# Mutating a nanobody against a twin-arginine translocation pathway signal protein

The target, annotated as "Twin-arginine translocation pathway signal" and possibly a single domain of that protein: MTNQITRRTILAAAPALACGPSVSMAAPHDPLPAWFEEWKKLQHGVDNEDLEYEDCAATLLDLEEKICTTPPATRLGAIAQLEYAMDDFGDYLFGNIWKDHDRKLFANLLTGLKAGV

The starting binder, a 124-residue nanobody: QVQLVESGGGLVQAGGSLTLSCVASGRNFDPKFMGWFRQAPGKEREFVAAINWFSGFTNYADSVKGRFTISRDDAKNTVYLQMNSLKPEETAVYYCAALVKYKDVSDPANYLYWGQGTQVTVSS

Predicted structure:
Amino acid sequence: MTNQITRRTILAAAPALACGPSVSMAAPHDPLPAWFEEWKKLQHGVDNEDLEYEDCAATLLDLEEKICTTPPATRLGAIAQLEYAMDDFGDYLFGNIWKDHDRKLFANLLTGLKAGV
Amino acid sequence: QVQLVESGGGLVQAGGSLTLSCVASGRNFDPKFMGWFRQAPGKEREFVAAINWFSGFTNYADSVKGRFTISRDDAKNTVYLQMNSLKPEETAVYYCAALVKYKDVSDPANYLYWGQGTQVTVSS
Repeated sequence: MTNQITRRTILAAAPALACGPSVSMAAPHDPLPAWFEEWKKLQHGVDNEDLEYEDCAATLLDLEEKICTTPPATRLGAIAQLEYAMDDFGDYLFGNIWKDHDRKLFANLLTGLKAGV
Repeated sequence: QVQLVESGGGLVQAGGSLTLSCVASGRNFDPKFMGWFRQAPGKEREFVAAINWFSGFTNYADSVKGRFTISRDDAKNTVYLQMNSLKPEETAVYYCAALVKYKDVSDPANYLYWGQGTQVTVSS
């Protein structure tokens, strides 16, 4: 058994299934920041009347579902979820607590997450 | 294009009852809230009731609490306003509206789609 046969066997055994590498990259995948950026682009386009809601509605609803139901894998993903919540439904959820403590608390949490604390 | 069509308006005696319907049509219509507003002659459009389309949670103007009921039939894309114990000051054009964002349901500026309105007249 020579090194050339082993190397060729590994390369020849690395088509789609073996090239779907059994050792994935260690970096976590977190789609939440990208989903939030896409949601913002579409929602602001609708709000500014640059886009028609009917053309965006299915995509917006899909993004909202995914953002709300996917656990974050990274701090940036958690930040994206919190920013989404405050942008999309913060006015609906907040403002019923004495001295606006609900809004203030969540704004402070967002500030801390962005600062890395 | 989304369209909202109200029906069920008419003339009713004070103390009487009336049910309004609003049928929604259009592709990809999935609102966050449906609402009812009313506008009397010479007055601004005012909030009456809203329903969270998903949860069914309801909100009412103080002036109608206990007398009006908003409800939905998801299968028919229809929202209803049951109005009981009607008062002459409730004479107005009633509008169905759809809110596609999580915003204050009592602010008409937040609603993207509006029906044509249906006249309700409450006689003394």

The site is mostly helical and rich in acids. The target's helices supply Asp47, Glu54, Asp55, Glu64, Asp87, Asp88 and Asp91, along with polar Gln43, aromatic Tyr53, Phe89 and Tyr92, and aliphatic Val46, Ala57 and Leu61. Its Glu49 and Glu52 lie in a loop.

All structures and binding effects here are computed, not measured. Numbering runs sequentially along each chain, without an antibody scheme. Each variant is compared with the parent, the best design so far, and its mutation is kept only if predicted binding improves.

## p.Tyr113Arg

The starting binder has no reliably modelled position on the target, so its CDR3 residue Tyr113 has no known partners. How would affinity compare with p.Tyr113Arg?

It is predicted to be higher, and this variant becomes the parent. Arg113 forms salt bridges with the target's Glu52 and Glu54, suggesting that a positive charge helps anchor the binder on this acidic loop and helix.

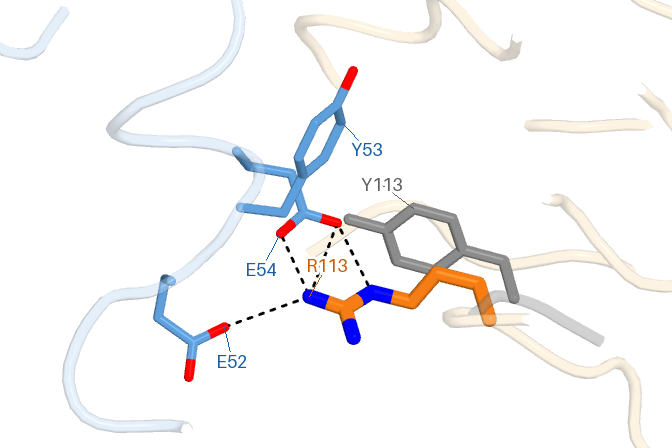
The p.Tyr113Arg mutation, with the old side chain gray, the new one orange, and the target's Glu52, Tyr53 and Glu54 blue. Each close-up shows one of several predicted models, with close polar atoms joined by dashes; the text goes by what most predictions agree on, which may be fewer bonds.

## p.Lys103Tyr

The binder's Lys103, in CDR3, forms a salt bridge with the target's Asp91 and hydrogen-bonds to the backbone of its Asp87. How would binding shift with p.Lys103Tyr?

It is predicted to weaken, and the binder's placement becomes uncertain. A neutral ring probably cannot replace a flexible, positively charged side chain among these acids.

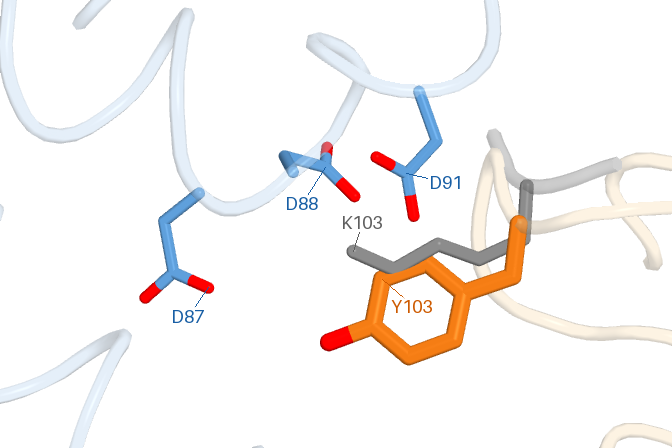
The p.Lys103Tyr mutation beside the target's Asp87, Asp88 and Asp91.

## p.Phe33Leu

In CDR1, the binder's Phe33 rests against the target's Tyr92. How does p.Phe33Leu look for binding?

Very poor: predicted binding deteriorates sharply, and no dependable docking arrangement remains. Leucine is hydrophobic too, so the loss may reflect the size and flat face of the missing ring.

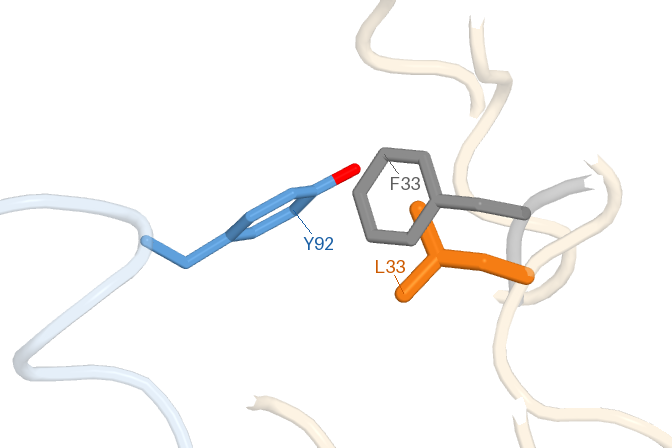
The p.Phe33Leu mutation beside the target's Tyr92.

## p.Tyr102Asn

The binder's Tyr102, in CDR3, lies against the target's Phe89 and Tyr92. Is the p.Tyr102Asn variant a poorer binder than the parent?

No, it is predicted to be about equivalent, and Tyr102 stays. Asn102 gives up the target's Tyr92 but touches its Phe89 and Asp88, hydrogen-bonding to the latter. That polar contact may offset the lost aromatic packing.

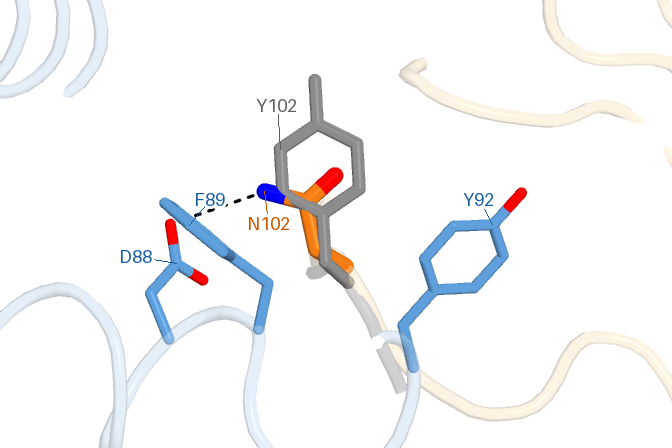
The p.Tyr102Asn mutation near the target's Asp88, Phe89 and Tyr92.

## p.Tyr102Leu

Imagine instead p.Tyr102Leu, replacing the same binder ring next to the target's Phe89 and Tyr92. How would affinity compare?

It is predicted to be lower, with no trustworthy placement of the binder. Leucine offers neither tyrosine's aromatic face nor asparagine's hydrogen bonding, and this position seems to need one or the other.

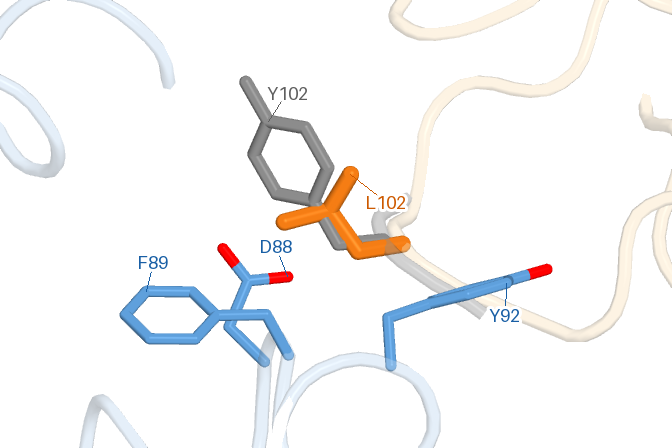
The p.Tyr102Leu mutation near the target's Asp88, Phe89 and Tyr92.

## p.Asp30Phe

The binder's Asp30, in CDR1, touches the target's Leu61 and hydrogen-bonds through its own backbone to the target's Tyr53. How would binding shift with p.Asp30Phe?

It is predicted to strengthen, so the mutation joins the parent. Phe30 keeps both contacts and also covers the target's Ala57, while the binder's Lys101 gains packing against the target's Asp47. A ring probably suits this nonpolar patch better than a carboxylate, which an acidic target may also repel.

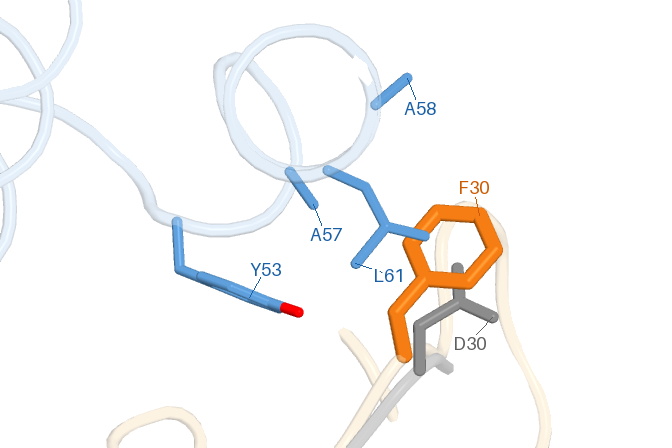
The p.Asp30Phe mutation among the target's Tyr53, Ala57, Ala58 and Leu61.

## p.Phe30Arg

The binder's Phe30 now covers the target's Ala57 and Leu61, its backbone bonded to the target's Tyr53. How does p.Phe30Arg look?

Poor, as predicted binding declines. Arg30 retains the backbone bond and Leu61 contact but leaves Ala57, and the binder's Asn28 stops packing against the target's Glu54. With both aspartate and arginine trailing phenylalanine, the patch appears to prefer nonpolar surface to either charge.

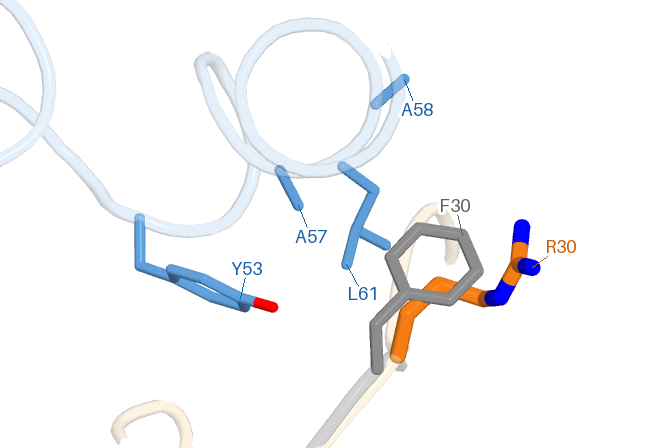
The p.Phe30Arg mutation among the target's Tyr53, Ala57, Ala58 and Leu61.

## p.Asn28Lys

The binder's Asn28, in CDR1, sits against the target's Glu54 and hydrogen-bonds to its backbone. Does p.Asn28Lys make a poorer binder?

No, predicted binding is much the same, and Asn28 stays. Lys28 only grazes Glu54, while the binder's Phe29 settles against the target's Tyr53, perhaps compensating. Being near an acid does not guarantee a lysine a salt bridge.

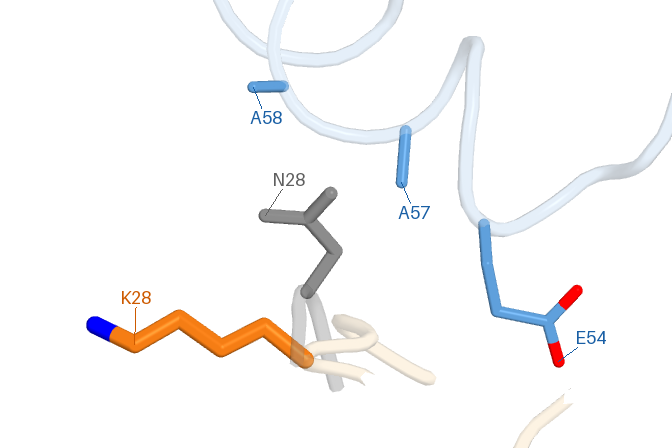
The p.Asn28Lys mutation near the target's Glu54, Ala57 and Ala58.

## p.Leu112Gln

In CDR3, the binder's Leu112 leans on the target's Tyr53. How would a version differing only by p.Leu112Gln compare in affinity?

Its predicted affinity is lower. Gln112 makes no lasting contact with the target, probably because a polar amide is better solvated by water and gains less from lying against the ring.

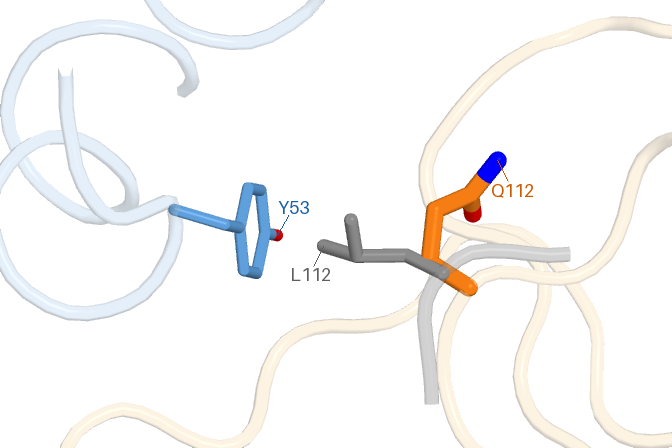
The p.Leu112Gln mutation beside the target's Tyr53.

## p.Phe33Leu with Phe30 present

The binder's Phe33 still meets the target's Tyr92, but the parent now carries Phe30 nearby. How would binding shift with p.Phe33Leu here?

It is predicted to weaken. Leu33 fails to hold a contact with the target, and the binder's Lys101 loses its packing against the target's Asp47. The extra ring in CDR1 apparently cannot stand in for Phe33.

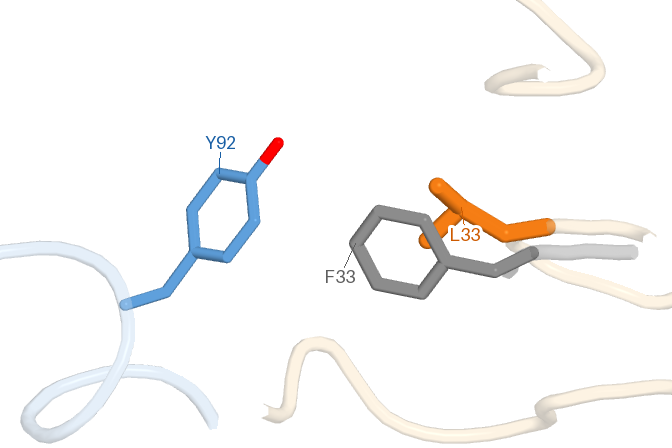
The p.Phe33Leu mutation beside the target's Tyr92.

## p.Lys101Asn

The binder's Lys101, in CDR3, touches the target's Gln43 and Asp47, forming a salt bridge with the latter. How does p.Lys101Asn look?

Promising: predicted binding improves, and the mutation is carried forward. Asn101 simply hydrogen-bonds to Asp47. The contacts alone do not explain the gain, though a shorter, less flexible side chain may cost less to fix in place.

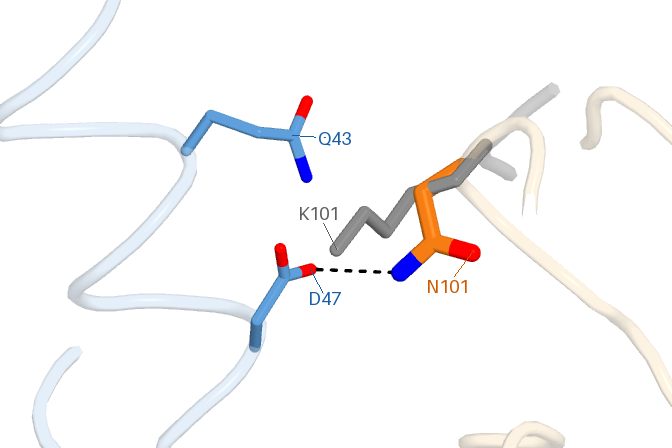
The p.Lys101Asn mutation beside the target's Gln43 and Asp47.

## p.Phe33Leu with Asn101 present

With Asn101 in the parent, the binder's Phe33 continues to press on the target's Tyr92. Is p.Phe33Leu a poorer binder in this setting?

Yes, a far poorer one by prediction. Leu33 does reach Tyr92, and the binder gains hydrogen bonds from Asn52 to that tyrosine and from Arg27 to the target's Glu54 backbone. However, the binder's Lys103 loses its backbone bond to Tyr92. Merely touching the tyrosine seems insufficient, and the ring may also organize the surrounding loops.

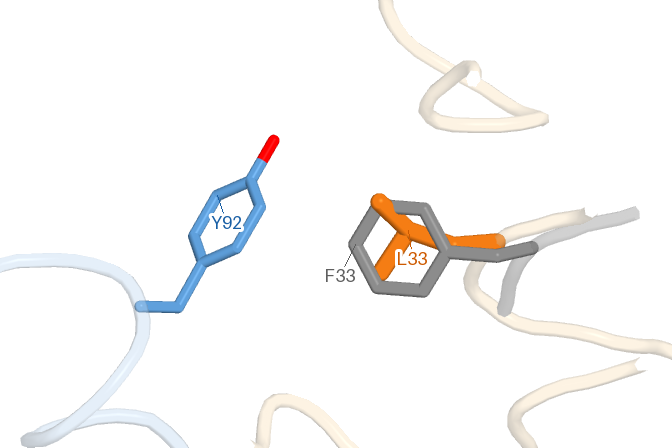
The p.Phe33Leu mutation beside the target's Tyr92.

## p.Arg113Tyr

The binder's Arg113 pairs with the target's Glu52 and Glu54. Imagine restoring the original residue with p.Arg113Tyr: how would affinity compare?

It is predicted to be lower. Tyr113 lies against the target's Tyr53 and Glu54 and hydrogen-bonds to Glu54, but the salt bridges disappear, as do contacts between the binder's Gln1 and the target's Glu52. Charge pairing appears more valuable here than packing.

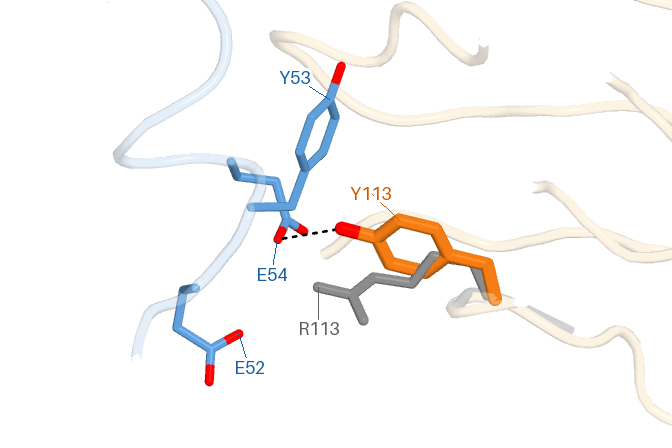
The p.Arg113Tyr mutation near the target's Glu52, Tyr53 and Glu54.

## p.Phe29Gly

The binder's Phe29, in CDR1, only brushes the target's Tyr53. How would binding shift with p.Phe29Gly?

It is predicted to weaken greatly. Gly29 skims the target's Tyr53, Ala57 and Leu61. Elsewhere, the binder's Gln1 and Leu112 lose packing against the target's Glu52 and Tyr53, respectively, and its Asn28 loses the bond to the target's Glu54 backbone. Such scattered losses suggest that Phe29 supports the loop's shape, which flexible glycine cannot maintain.

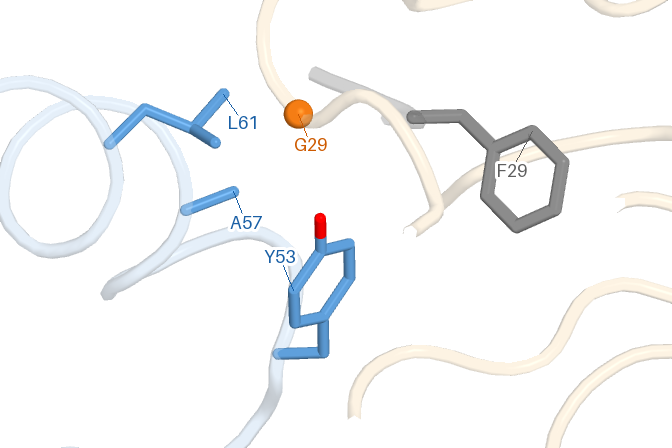
The p.Phe29Gly mutation near the target's Tyr53, Ala57 and Leu61.

## p.Val100Phe

In CDR3, the binder's Val100 nestles against the target's Tyr53. How does p.Val100Phe look?

Promising, with better predicted binding, so this variant becomes the parent. Phe100 stays against Tyr53, and its backbone hydrogen-bonds to the target's Gln43. The binder's Leu112 moves from Tyr53 to the target's Val46, and its Arg27 engages the target's Glu54 by packing and a bond to that backbone, although its Gln1 loses packing against the target's Glu52. The larger ring probably fills the space better and reseats its neighbors.

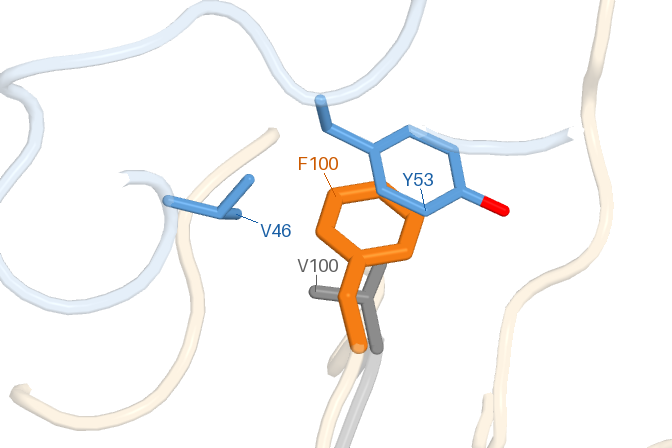
The p.Val100Phe mutation beside the target's Val46 and Tyr53.

## p.Val105Phe

The binder's Val105, also in CDR3, makes glancing contact with the target's Tyr92. Is the p.Val105Phe variant a poorer binder?

No, it is predicted to be roughly equivalent, and Val105 stays. Phe105 makes fuller contact with Tyr92, perhaps adding little because the binder's Phe33 and Tyr102 already flank that ring.

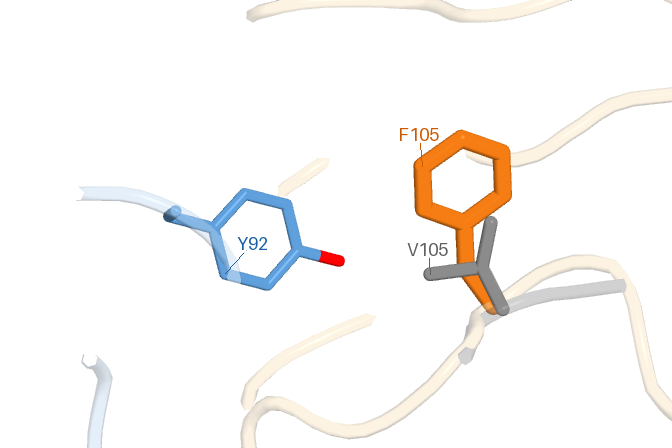
The p.Val105Phe mutation beside the target's Tyr92.

## p.Phe33Ile

Imagine p.Phe33Ile, which replaces the binder ring lying against the target's Tyr92 with a beta-branched side chain. How would affinity compare?

It is predicted to be far lower. Ile33 still contacts Tyr92, and the binder's Asn52 gains a hydrogen bond to it, so the contacts do not account for the drop. Together with the leucine variants, this suggests a need for phenylalanine's size or aromatic shape.

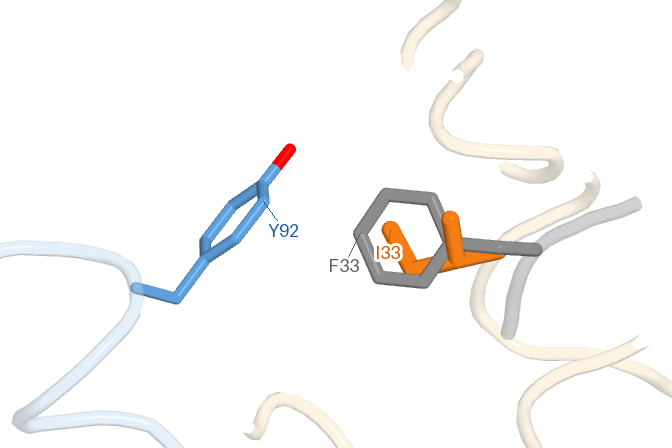
The p.Phe33Ile mutation beside the target's Tyr92.

## The resulting design

The best design carries p.Asp30Phe + p.Val100Phe + p.Lys101Asn + p.Tyr113Arg. It is predicted to bind far better than the starting nanobody, with a confidently modelled interface.

Its sequence: QVQLVESGGGLVQAGGSLTLSCVASGRNFFPKFMGWFRQAPGKEREFVAAINWFSGFTNYADSVKGRFTISRDDAKNTVYLQMNSLKPEETAVYYCAALFNYKDVSDPANYLRWGQGTQVTVSS

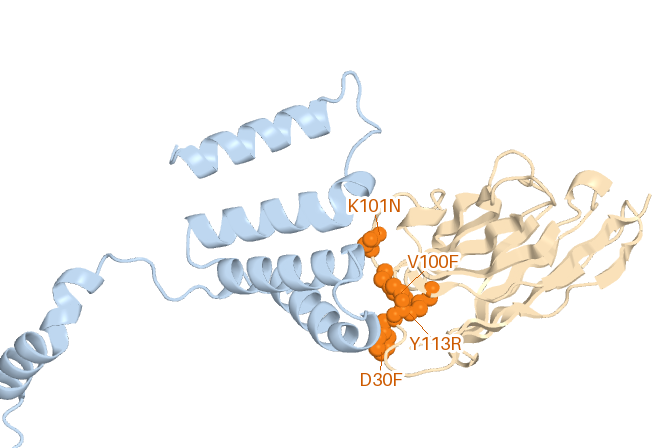
The final complex, with the target pale blue, the binder pale orange, and side chains differing from the start as orange spheres.

## What does this target want from a binder?

The predictions favor aromatic rings on the nonpolar patches: the binder's Phe33 against the target's Tyr92, Phe30 against its Leu61, and Phe100 against its Tyr53. They also favor keeping the binder's Phe29, apparently as structural support, and hydrophobic Leu112, which ends up against the target's Val46 and Glu49. Binder position 102, by the target's Asp88 and Phe89, accepts tyrosine or asparagine.

Positive charge is favored selectively. The binder's Arg113 pairs with the target's Glu52 and Glu54, and its Lys103 finishes hydrogen-bonded to the target's Asp87 and Tyr92. Opposite the target's Asp47, however, neutral Asn101 is preferred to lysine. The modelled interface also includes salt bridges from the binder's Arg27 and Lys32 to the target's Asp55 and Glu64, respectively, and contacts from the binder's Gln1, Val2 and Asn28 around the target's Glu54. Of these, only Asn28 is varied.

In the binder, the predictions argue most strongly against leucine or isoleucine at 33 and glycine at 29. They also disfavor either charge at 30, leucine at 102, glutamine at 112, and tyrosine at 103 or 113.